# Computed Effects of Mutations in a Nanobody Designed Against an N-Acetyltransferase Domain

Target, an N-acetyltransferase domain-containing protein from Burkholderiaceae (possibly one domain of it): MRVLVFKDRCDRVIQIELDVDCTRAVAYHHGEPVGELGIEIDASGADGSASLANLFVEPAYRRSGIAHTMLTYASREIGHSINVDRPSSHGSPEFESLCRCLAVEGAVIFN

Starting design, a 117-residue nanobody: QVQLVESGGGLVQPGGSLRLSCAASRSLSSFIYTGWYRQAPGKERESVASHTSGGNTYYADSVKGRFTISRDNAKNTVYLQMNSLKPEDTAVYYCTTVELGRFRRSWGQGTQVTVSS

Structure prediction before any mutation:
Amino acid sequence: MRVLVFKDRCDRVIQIELDVDCTRAVAYHHGEPVGELGIEIDASGADGSASLANLFVEPAYRRSGIAHTMLTYASREIGHSINVDRPSSHGSPEFESLCRCLAVEGAVIFN
Amino acid sequence: QVQLVESGGGLVQPGGSLRLSCAASRSLSSFIYTGWYRQAPGKERESVASHTSGGNTYYADSVKGRFTISRDNAKNTVYLQMNSLKPEDTAVYYCTTVELGRFRRSWGQGTQVTVSS
Repeated sequence: MRVLVFKDRCDRVIQIELDVDCTRAVAYHHGEPVGELGIEIDASGADGSASLANLFVEPAYRRSGIAHTMLTYASREIGHSINVDRPSSHGSPEFESLCRCLAVEGAVIFN
Repeated sequence: QVQLVESGGGLVQPGGSLRLSCAASRSLSSFIYTGWYRQAPGKERESVASHTSGGNTYYADSVKGRFTISRDNAKNTVYLQMNSLKPEDTAVYYCTTVELGRFRRSWGQGTQVTVSS
């Protein structure tokens, strides 16, 4: 289990637990789960690939950098940008804005 | 749906002990979180103890050193051992889980714990 600790924009101490396979991350605040990230890794190709399977952050914890940090941390530990499907990832304007920001930073490939 | 059934509550004198059990309808490995909350009359529901998918345990300050969360994966059961009970521990205790991959919380029906002389 890999662990990252950071303060969100609301100055809350958040702990992200990433499994050794880098397929699941969970964000905690005082031991309470406040977000989850799921990643599908396909190692069968020459270079391998990683794709977003699911992402959720509790409404009270949104817009504070938790989703951004989970994706950035996972991408760094995997060693690959994370693919996000264009129309099948129907998100809010907030999710789309997040993905565009992460794409500029190289953590996400937003189709 | 996940079903959670608590048991082990009751009336106990101050200084006494109780062990709460929560039987889950699915393998405990299907949860990213298992925990215990409590709610006293006229108060908000508060976290008491929890176990993360990474193996960490968390306790409210008011129960540290007195309460222990544990689990038996073979029985799909989560426990709360409550020692040195105080009147202020009187509450309905709820088992709660969050599902892996769906981030969906489930609650048990609650079990009453009453600490009274």

Residues were numbered sequentially along each chain, not by an antibody scheme. The structures were predicted, and every effect reported here rests on how a structure prediction model scored the interface; nothing was measured. Each design was compared with the parent sequence, the best so far, and replaced it only if predicted to bind better.

The target site was built mainly from strands. It offered a nonpolar surface (V26, P33, V34, F56), an aromatic residue (Y28), several acidic residues (E17, E32, E36, E58) and one basic residue, R24.

In the starting nanobody, CDR1 placed I32 against V26 and E36, and Y33 against E32 and P33. CDR2 hydrogen-bonded along E17, Y28 and G31. In CDR3, F103 covered P33, V34, G35, E36, F56 and E58, while R105 formed a salt bridge with E32.

## 1. V98I/G101F

Both mutations fell in CDR3. V98 packed against target P33, and the backbone of G101 hydrogen-bonded to E36. The design was predicted to bind much worse, so the starting sequence remained the parent. The model settled on no reliable placement for I98 or F101. Phenylalanine is far larger than glycine and may not have fitted, but the two changes were not separated.

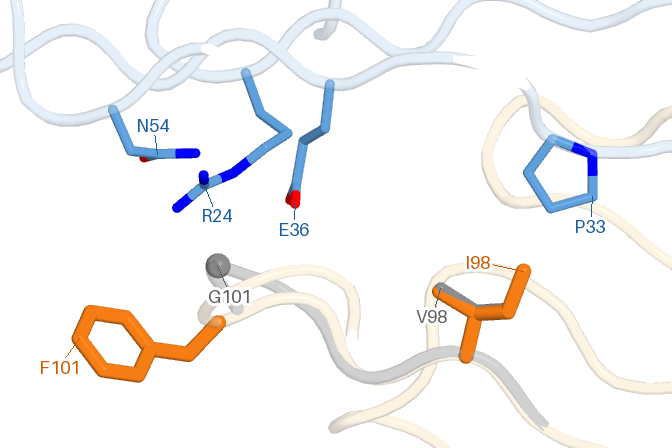
Close-up of V98I and G101F laid onto the parent pose, with old side chains in gray, new ones in orange and target residues R24, P33, E36 and N54 in blue. Dashes in these pictures mark polar contacts in a single prediction; only those that persist from model to model count as bonds in the text.

## 2. Y33F/G54S

Y33 in CDR1 hydrogen-bonded to target E32 and packed on E32 and P33. G54 in CDR2 made a backbone hydrogen bond to E17. Predicted affinity fell, and the parent sequence was retained. F33 kept only P33, while S54 hydrogen-bonded to E17 and touched M1. Elsewhere, S50 lost its hydrogen bond to the G31 backbone and Y58 its packing on H30. These losses may have contributed, but the pair cannot be untangled.

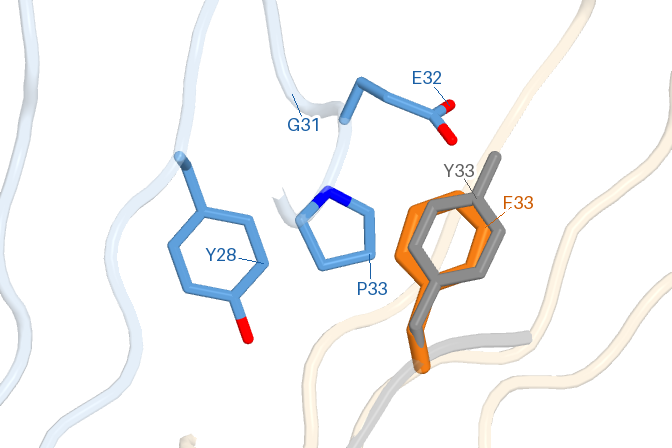
Close-up of Y33F with target residues Y28, G31, E32 and P33.

## 3. I32M

I32 in CDR1 packed on target V26 and E36, and its backbone hydrogen-bonded to Y28. Predicted binding was essentially unchanged, and the parent sequence stayed in place. M32 kept all of these contacts and added P33, while binder residue Y37 gained packing on E32. Both side chains are nonpolar and fairly large, which probably explains the tolerance.

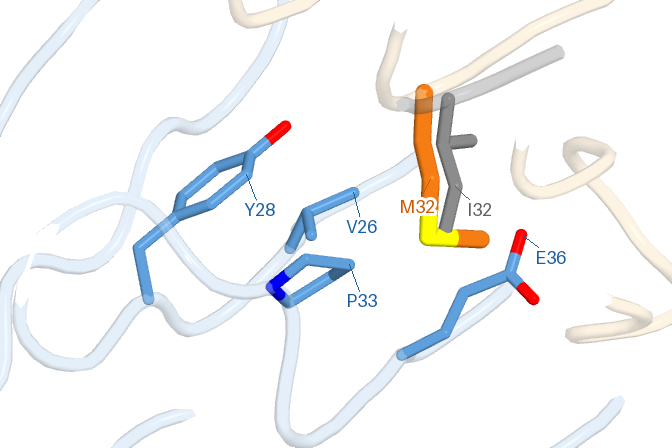
Close-up of I32M with target residues V26, Y28, P33 and E36.

## 4. Y33M/L100A

Y33 was changed again, from the same hydrogen bond to target E32 and packing on E32 and P33. The second mutation was in CDR3, where L100 packed on R24. By the model, this design was much more likely to bind, and it became the new parent sequence. M33 packed on P33 alone, A100 still met R24, and I32 gained contact with P33. The contacts do not account for so large a gain, and the credit belongs to the pair.

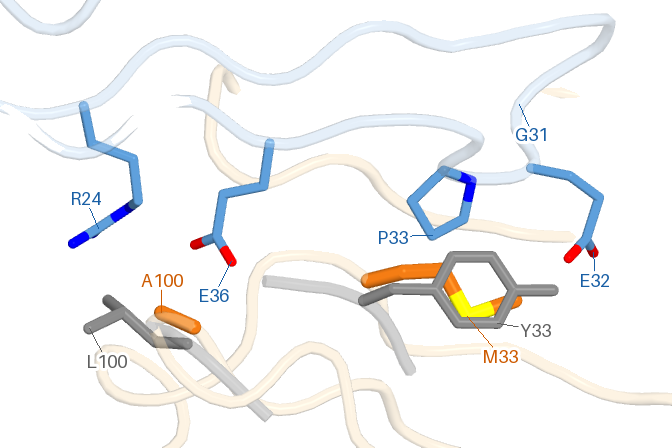
Close-up of Y33M and L100A with target residues R24, G31, E32, P33 and E36.

## 5. M33F/A100G

This design altered the same two positions in the new parent, where M33 packed on target P33 and A100 on R24. It was disfavored by the calculation, and M33 and A100 were kept. F33 touched both E32 and P33, whereas G100 made only marginal contact with R24 and E36. I32 moved its packing from P33 to R24. Glycine's lack of a side chain may have weakened the CDR3 contact, though F33 could equally be responsible.

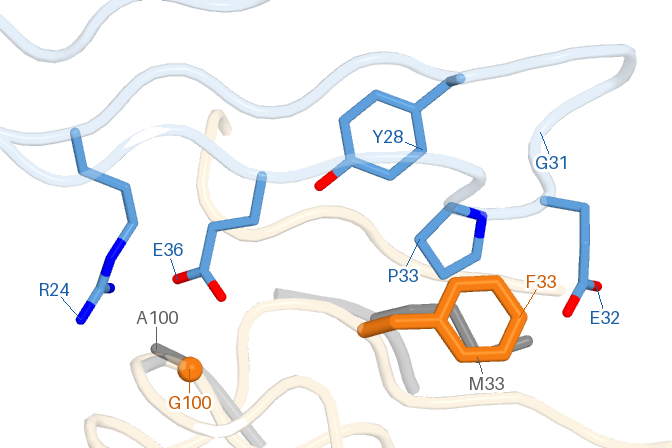
Close-up of M33F and A100G with target residues R24, Y28, G31, E32, P33 and E36.

## 6. T52W/A100Y

T52 in CDR2 hydrogen-bonded to target E17 and packed on E17 and Y28; A100 packed on R24. Both were replaced by large aromatic residues. Predicted affinity fell sharply, leaving the parent sequence as before. Neither W52 nor Y100 was placed with confidence. Excess bulk is a plausible cause, but the design does not show at which position.

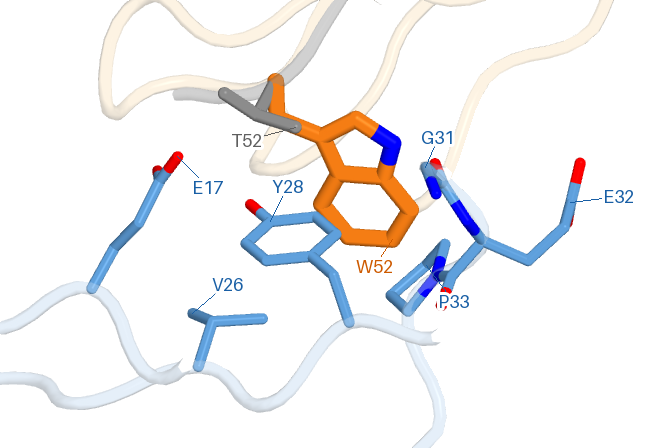
Close-up of T52W laid onto the parent pose, with target residues E17, V26, Y28, G31, E32 and P33.

## 7. T52S/Y58W

The CDR2 residue T52 was changed again, from the same contacts with target E17 and Y28. Y58, also in CDR2, hydrogen-bonded to Q15 and packed on H30 and G31. Taken together, the mutations left predicted binding about level, and neither was carried forward. S52 kept the hydrogen bond to E17 and packing on Y28; W58 kept H30 and G31 but lost Q15. The replacements probably preserved enough of the original chemistry: a small hydroxyl residue at 52 and an aromatic one at 58.

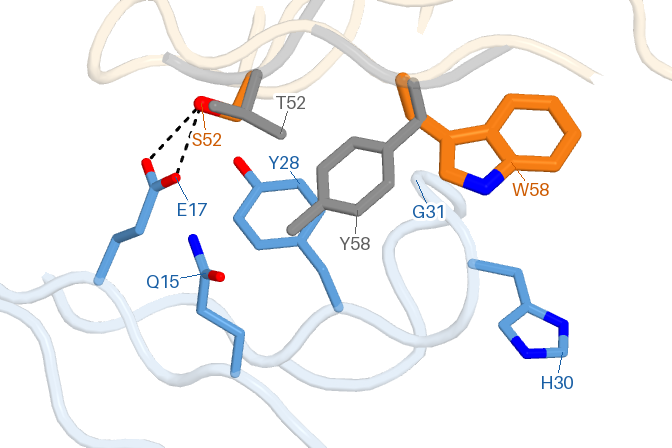
Close-up of T52S and Y58W with target residues Q15, E17, Y28, H30 and G31.

## 8. M33L/S50V

M33 packed on target P33, and the side chain of S50 in CDR2 hydrogen-bonded to the backbone of G31. The design was predicted to bind much worse and was not adopted. L33 packed on both E32 and P33, while V50 could only pack on G31. Valine's side chain cannot hydrogen-bond, so that loss may have mattered, although M33L changed alongside it.

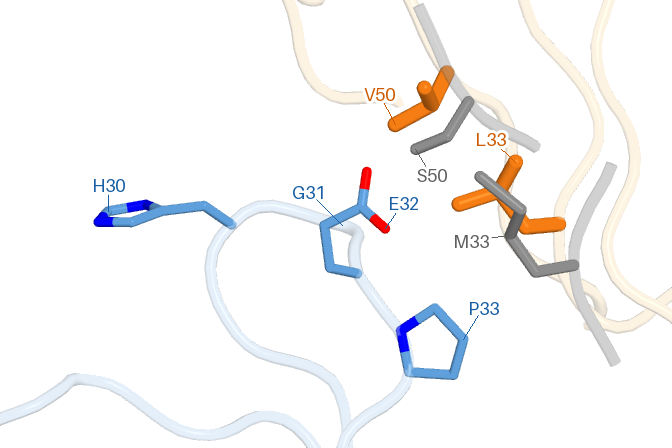
Close-up of M33L and S50V with target residues H30, G31, E32 and P33.

## 9. V98A/R105Q

In CDR3, V98 packed on target P33 and R105 formed a salt bridge with E32. This pair was strongly disfavored by the calculation, and the parent sequence was unaltered. A98 and Q105 both lacked a dependable predicted position. Glutamine is uncharged and cannot form the salt bridge, a likely contributor, but the smaller A98 may also have played a part.

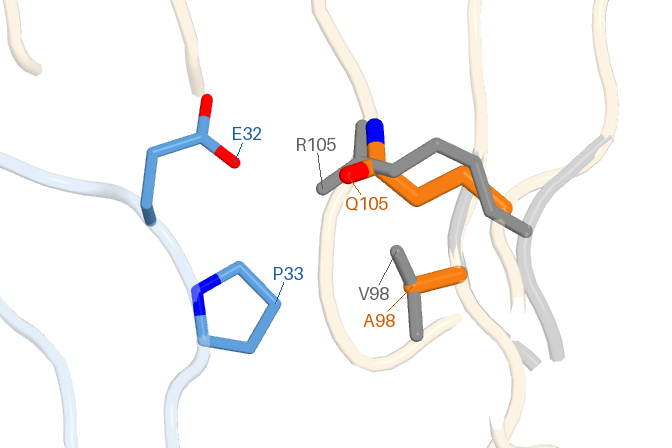
Close-up of V98A and R105Q laid onto the parent pose, with target residues E32 and P33.

## 10. I32G

In the current parent, I32 packed on target V26 and P33, with its backbone hydrogen-bonded to Y28. Here it was reduced to glycine, the only mutation. Predicted binding was greatly reduced, and I32 was kept. The model gave no trustworthy placement for G32. Glycine has no side chain to cover the nonpolar V26 and P33, which probably explains the drop.

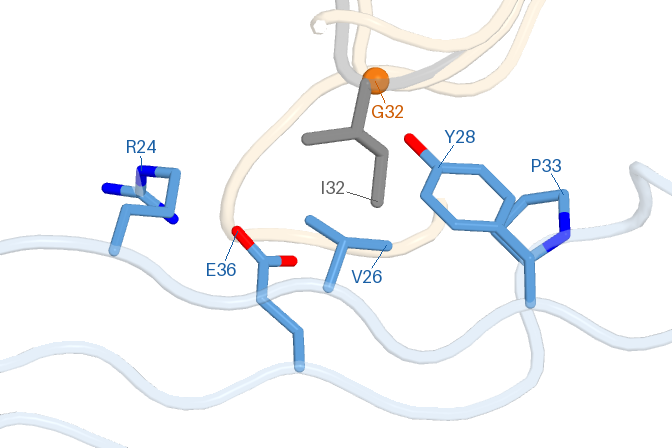
Close-up of I32G with target residues R24, V26, Y28, P33 and E36.

## 11. I32T/E99W

I32, with its packing on target V26 and P33 and its backbone bond to Y28, was mutated together with E99, a CDR3 residue that made only slight contact with E36. By the model, the design was far less likely to bind, and neither mutation was kept. T32 hydrogen-bonded to R24 and Y28 and still packed on P33, but lost V26. W99 found no stable partner, and A100 lost R24. Polar T32 may suit this nonpolar patch poorly, yet W99 could also be to blame.

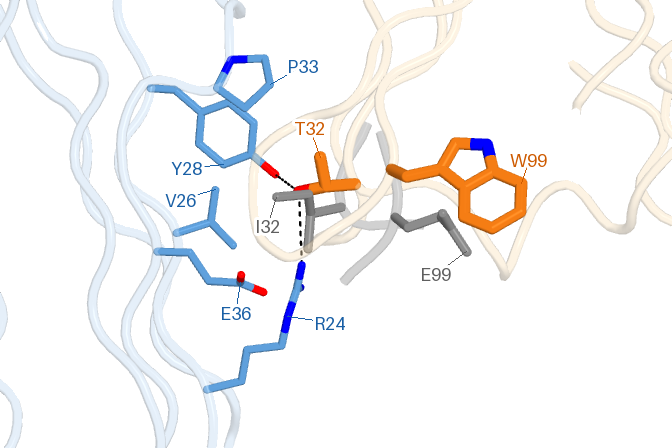
Close-up of I32T and E99W with target residues R24, V26, Y28, P33 and E36.

## 12. I32V

The same isoleucine, still packed on target V26 and P33, was shortened to valine. Predicted affinity fell, and the parent sequence kept I32. V32 retained every listed contact, including the backbone hydrogen bond to Y28, so the contacts alone do not explain the result. Valine's smaller size may have left the nonpolar patch less well filled.

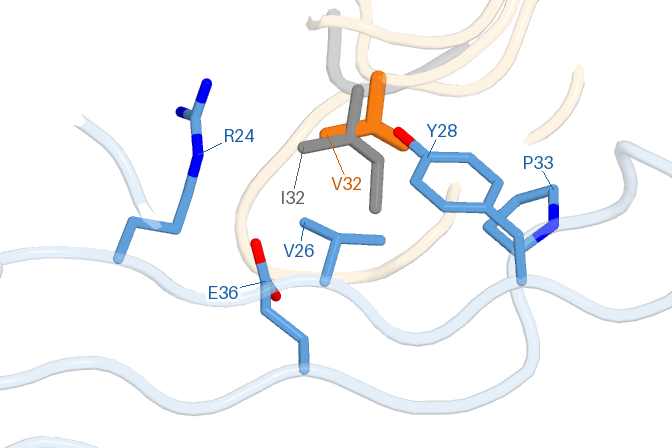
Close-up of I32V with target residues R24, V26, Y28, P33 and E36.

## 13. A100R

A100 in CDR3 packed on target R24, and a long, positively charged residue took its place. Predicted binding was unchanged, so A100 remained. R100 made only faint contact with R24 and E36. Its charge matches that of R24 and opposes that of E36, so the two influences may have roughly cancelled.

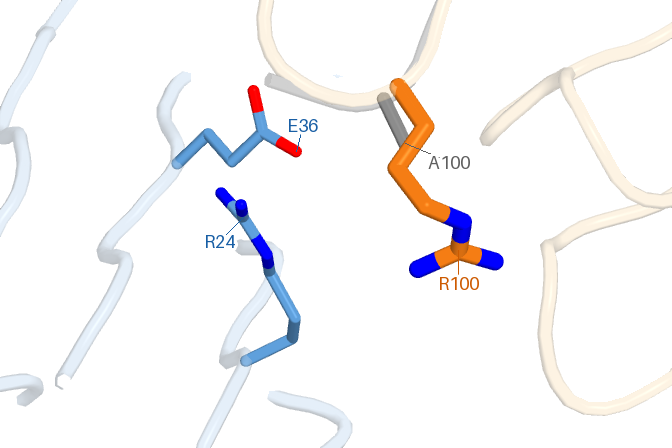
Close-up of A100R with target residues R24 and E36.

## 14. S53K

S53 in CDR2 hydrogen-bonded to target Y28 through both its backbone and its side chain. With lysine there, the design was predicted to bind much worse, and S53 was retained. No firm position was predicted for K53. Lysine is much longer than serine and probably did not fit this close contact, even with acidic E17 nearby.

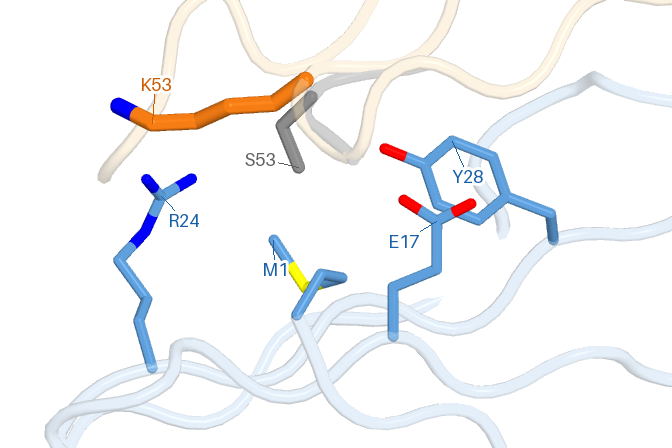
Close-up of S53K with target residues M1, E17, R24 and Y28.

## 15. R105K

R105 formed a salt bridge with target E32, and lysine preserved the positive charge. The calculation nevertheless disfavored the change, and the parent sequence kept arginine. K105 still formed the salt bridge, so the listed contacts do not explain the loss. Positive charge alone apparently did not make the two residues equivalent.

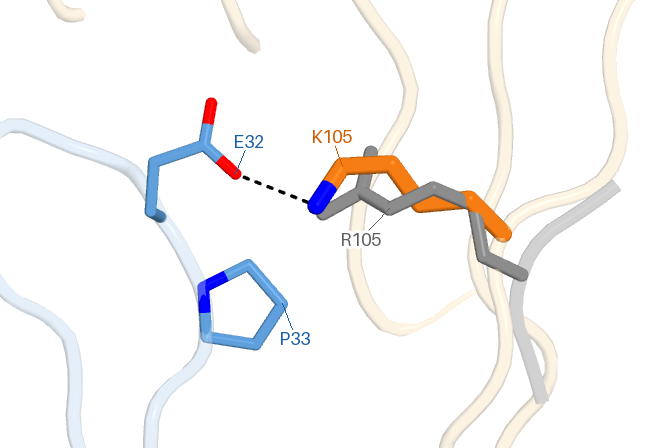
Close-up of R105K with target residues E32 and P33.

## 16. S53F/R105V

This design replaced S53, with its two kinds of hydrogen bond to target Y28, and R105, with its salt bridge to E32. Predicted binding was severely reduced, and both original residues stayed. Neither F53 nor V105 was confidently positioned. Valine carries no charge to pair with E32, and phenylalanine is bulky and cannot hydrogen-bond through its side chain; either could have contributed.

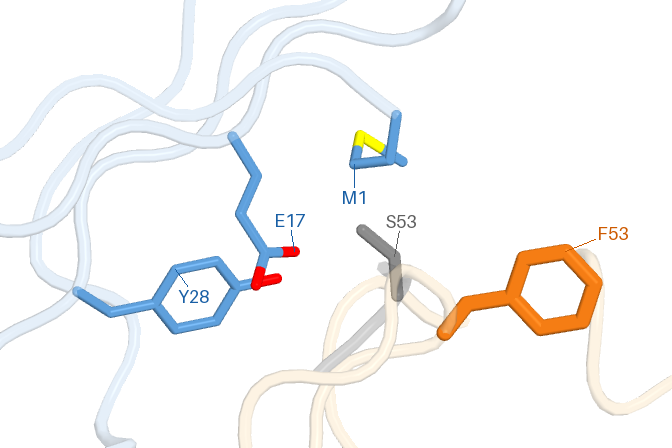
Close-up of S53F laid onto the parent pose, with target residues M1, E17 and Y28.

## 17. N56S

N56 in CDR2 hydrogen-bonded to target E17. As the sole mutation, serine was predicted to bind better, and this design became the parent sequence. S56 hydrogen-bonded to both Q15 and E17. The extra polar contact from a smaller side chain is a reasonable explanation for the gain.

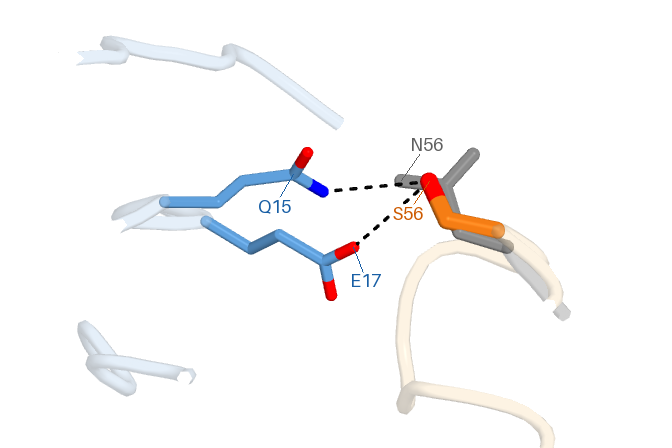
Close-up of N56S with target residues Q15 and E17.

## 18. F103Y/R105V

F103 in CDR3 packed across target P33, V34, G35, E36, F56 and E58, and R105 held its salt bridge with E32. The design was predicted to bind much worse, and the parent sequence stood. Y103 and V105 had no well-defined predicted placement. Loss of the charge opposite E32 probably contributed, while the effect of adding a hydroxyl at 103 remained unresolved.

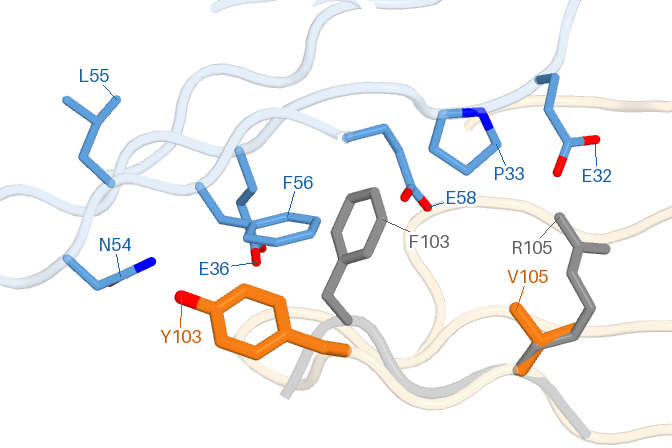
Close-up of F103Y and R105V laid onto the parent pose, with target residues E32, P33, E36, N54, L55, F56 and E58.

## The final design

The best design overall carried Y33M, L100A and N56S, and its predicted binding was much improved over the start. The model was confident in its interface.

Final nanobody sequence: QVQLVESGGGLVQPGGSLRLSCAASRSLSSFIMTGWYRQAPGKERESVASHTSGGSTYYADSVKGRFTISRDNAKNTVYLQMNSLKPEDTAVYYCTTVEAGRFRRSWGQGTQVTVSS

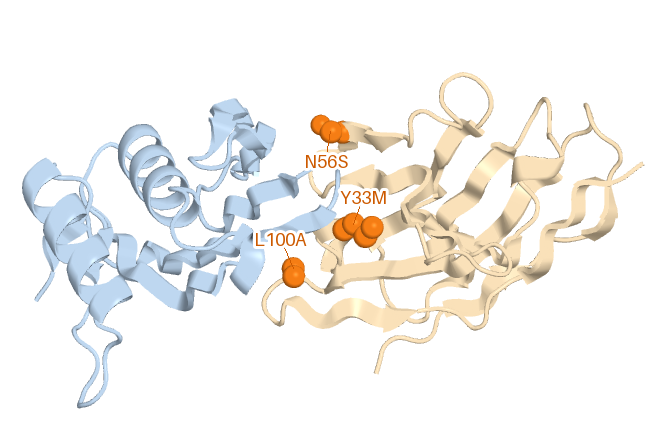
The whole final complex, with the target in pale blue, the nanobody in pale orange and the side chains that differ from the start as orange spheres.

## What this target wants from a binder

The predictions favored a sizeable nonpolar residue at binder position 32, against target V26 and P33. Isoleucine and, in the starting background, methionine served about equally; valine was worse and glycine much worse. Threonine also failed, though alongside E99W.

At 33, methionine was favored against P33, but every change there was paired, so its own share is uncertain. At 100, alanine and arginine scored alike, so that position appeared permissive; glycine and tyrosine were tested only in losing pairs.

CDR2 favored small polar residues facing E17, Y28 and G31. Serine was favored at 56, and lysine at 53 was strongly disfavored. Serine at 52 was tolerated alongside Y58W, whereas tryptophan at 52 and valine at 50 appeared only in poor pairs.

In CDR3, arginine was favored at 105, opposite E32. Lysine was worse, and designs with an uncharged residue there were much worse, though always with a second change. The predictions also favored keeping V98, G101 and the broad nonpolar contact of F103, with less certainty because none was tested alone. The main things to avoid were bulk in the tight CDR2 contacts, loss of nonpolar cover at 32 and loss of positive charge opposite E32.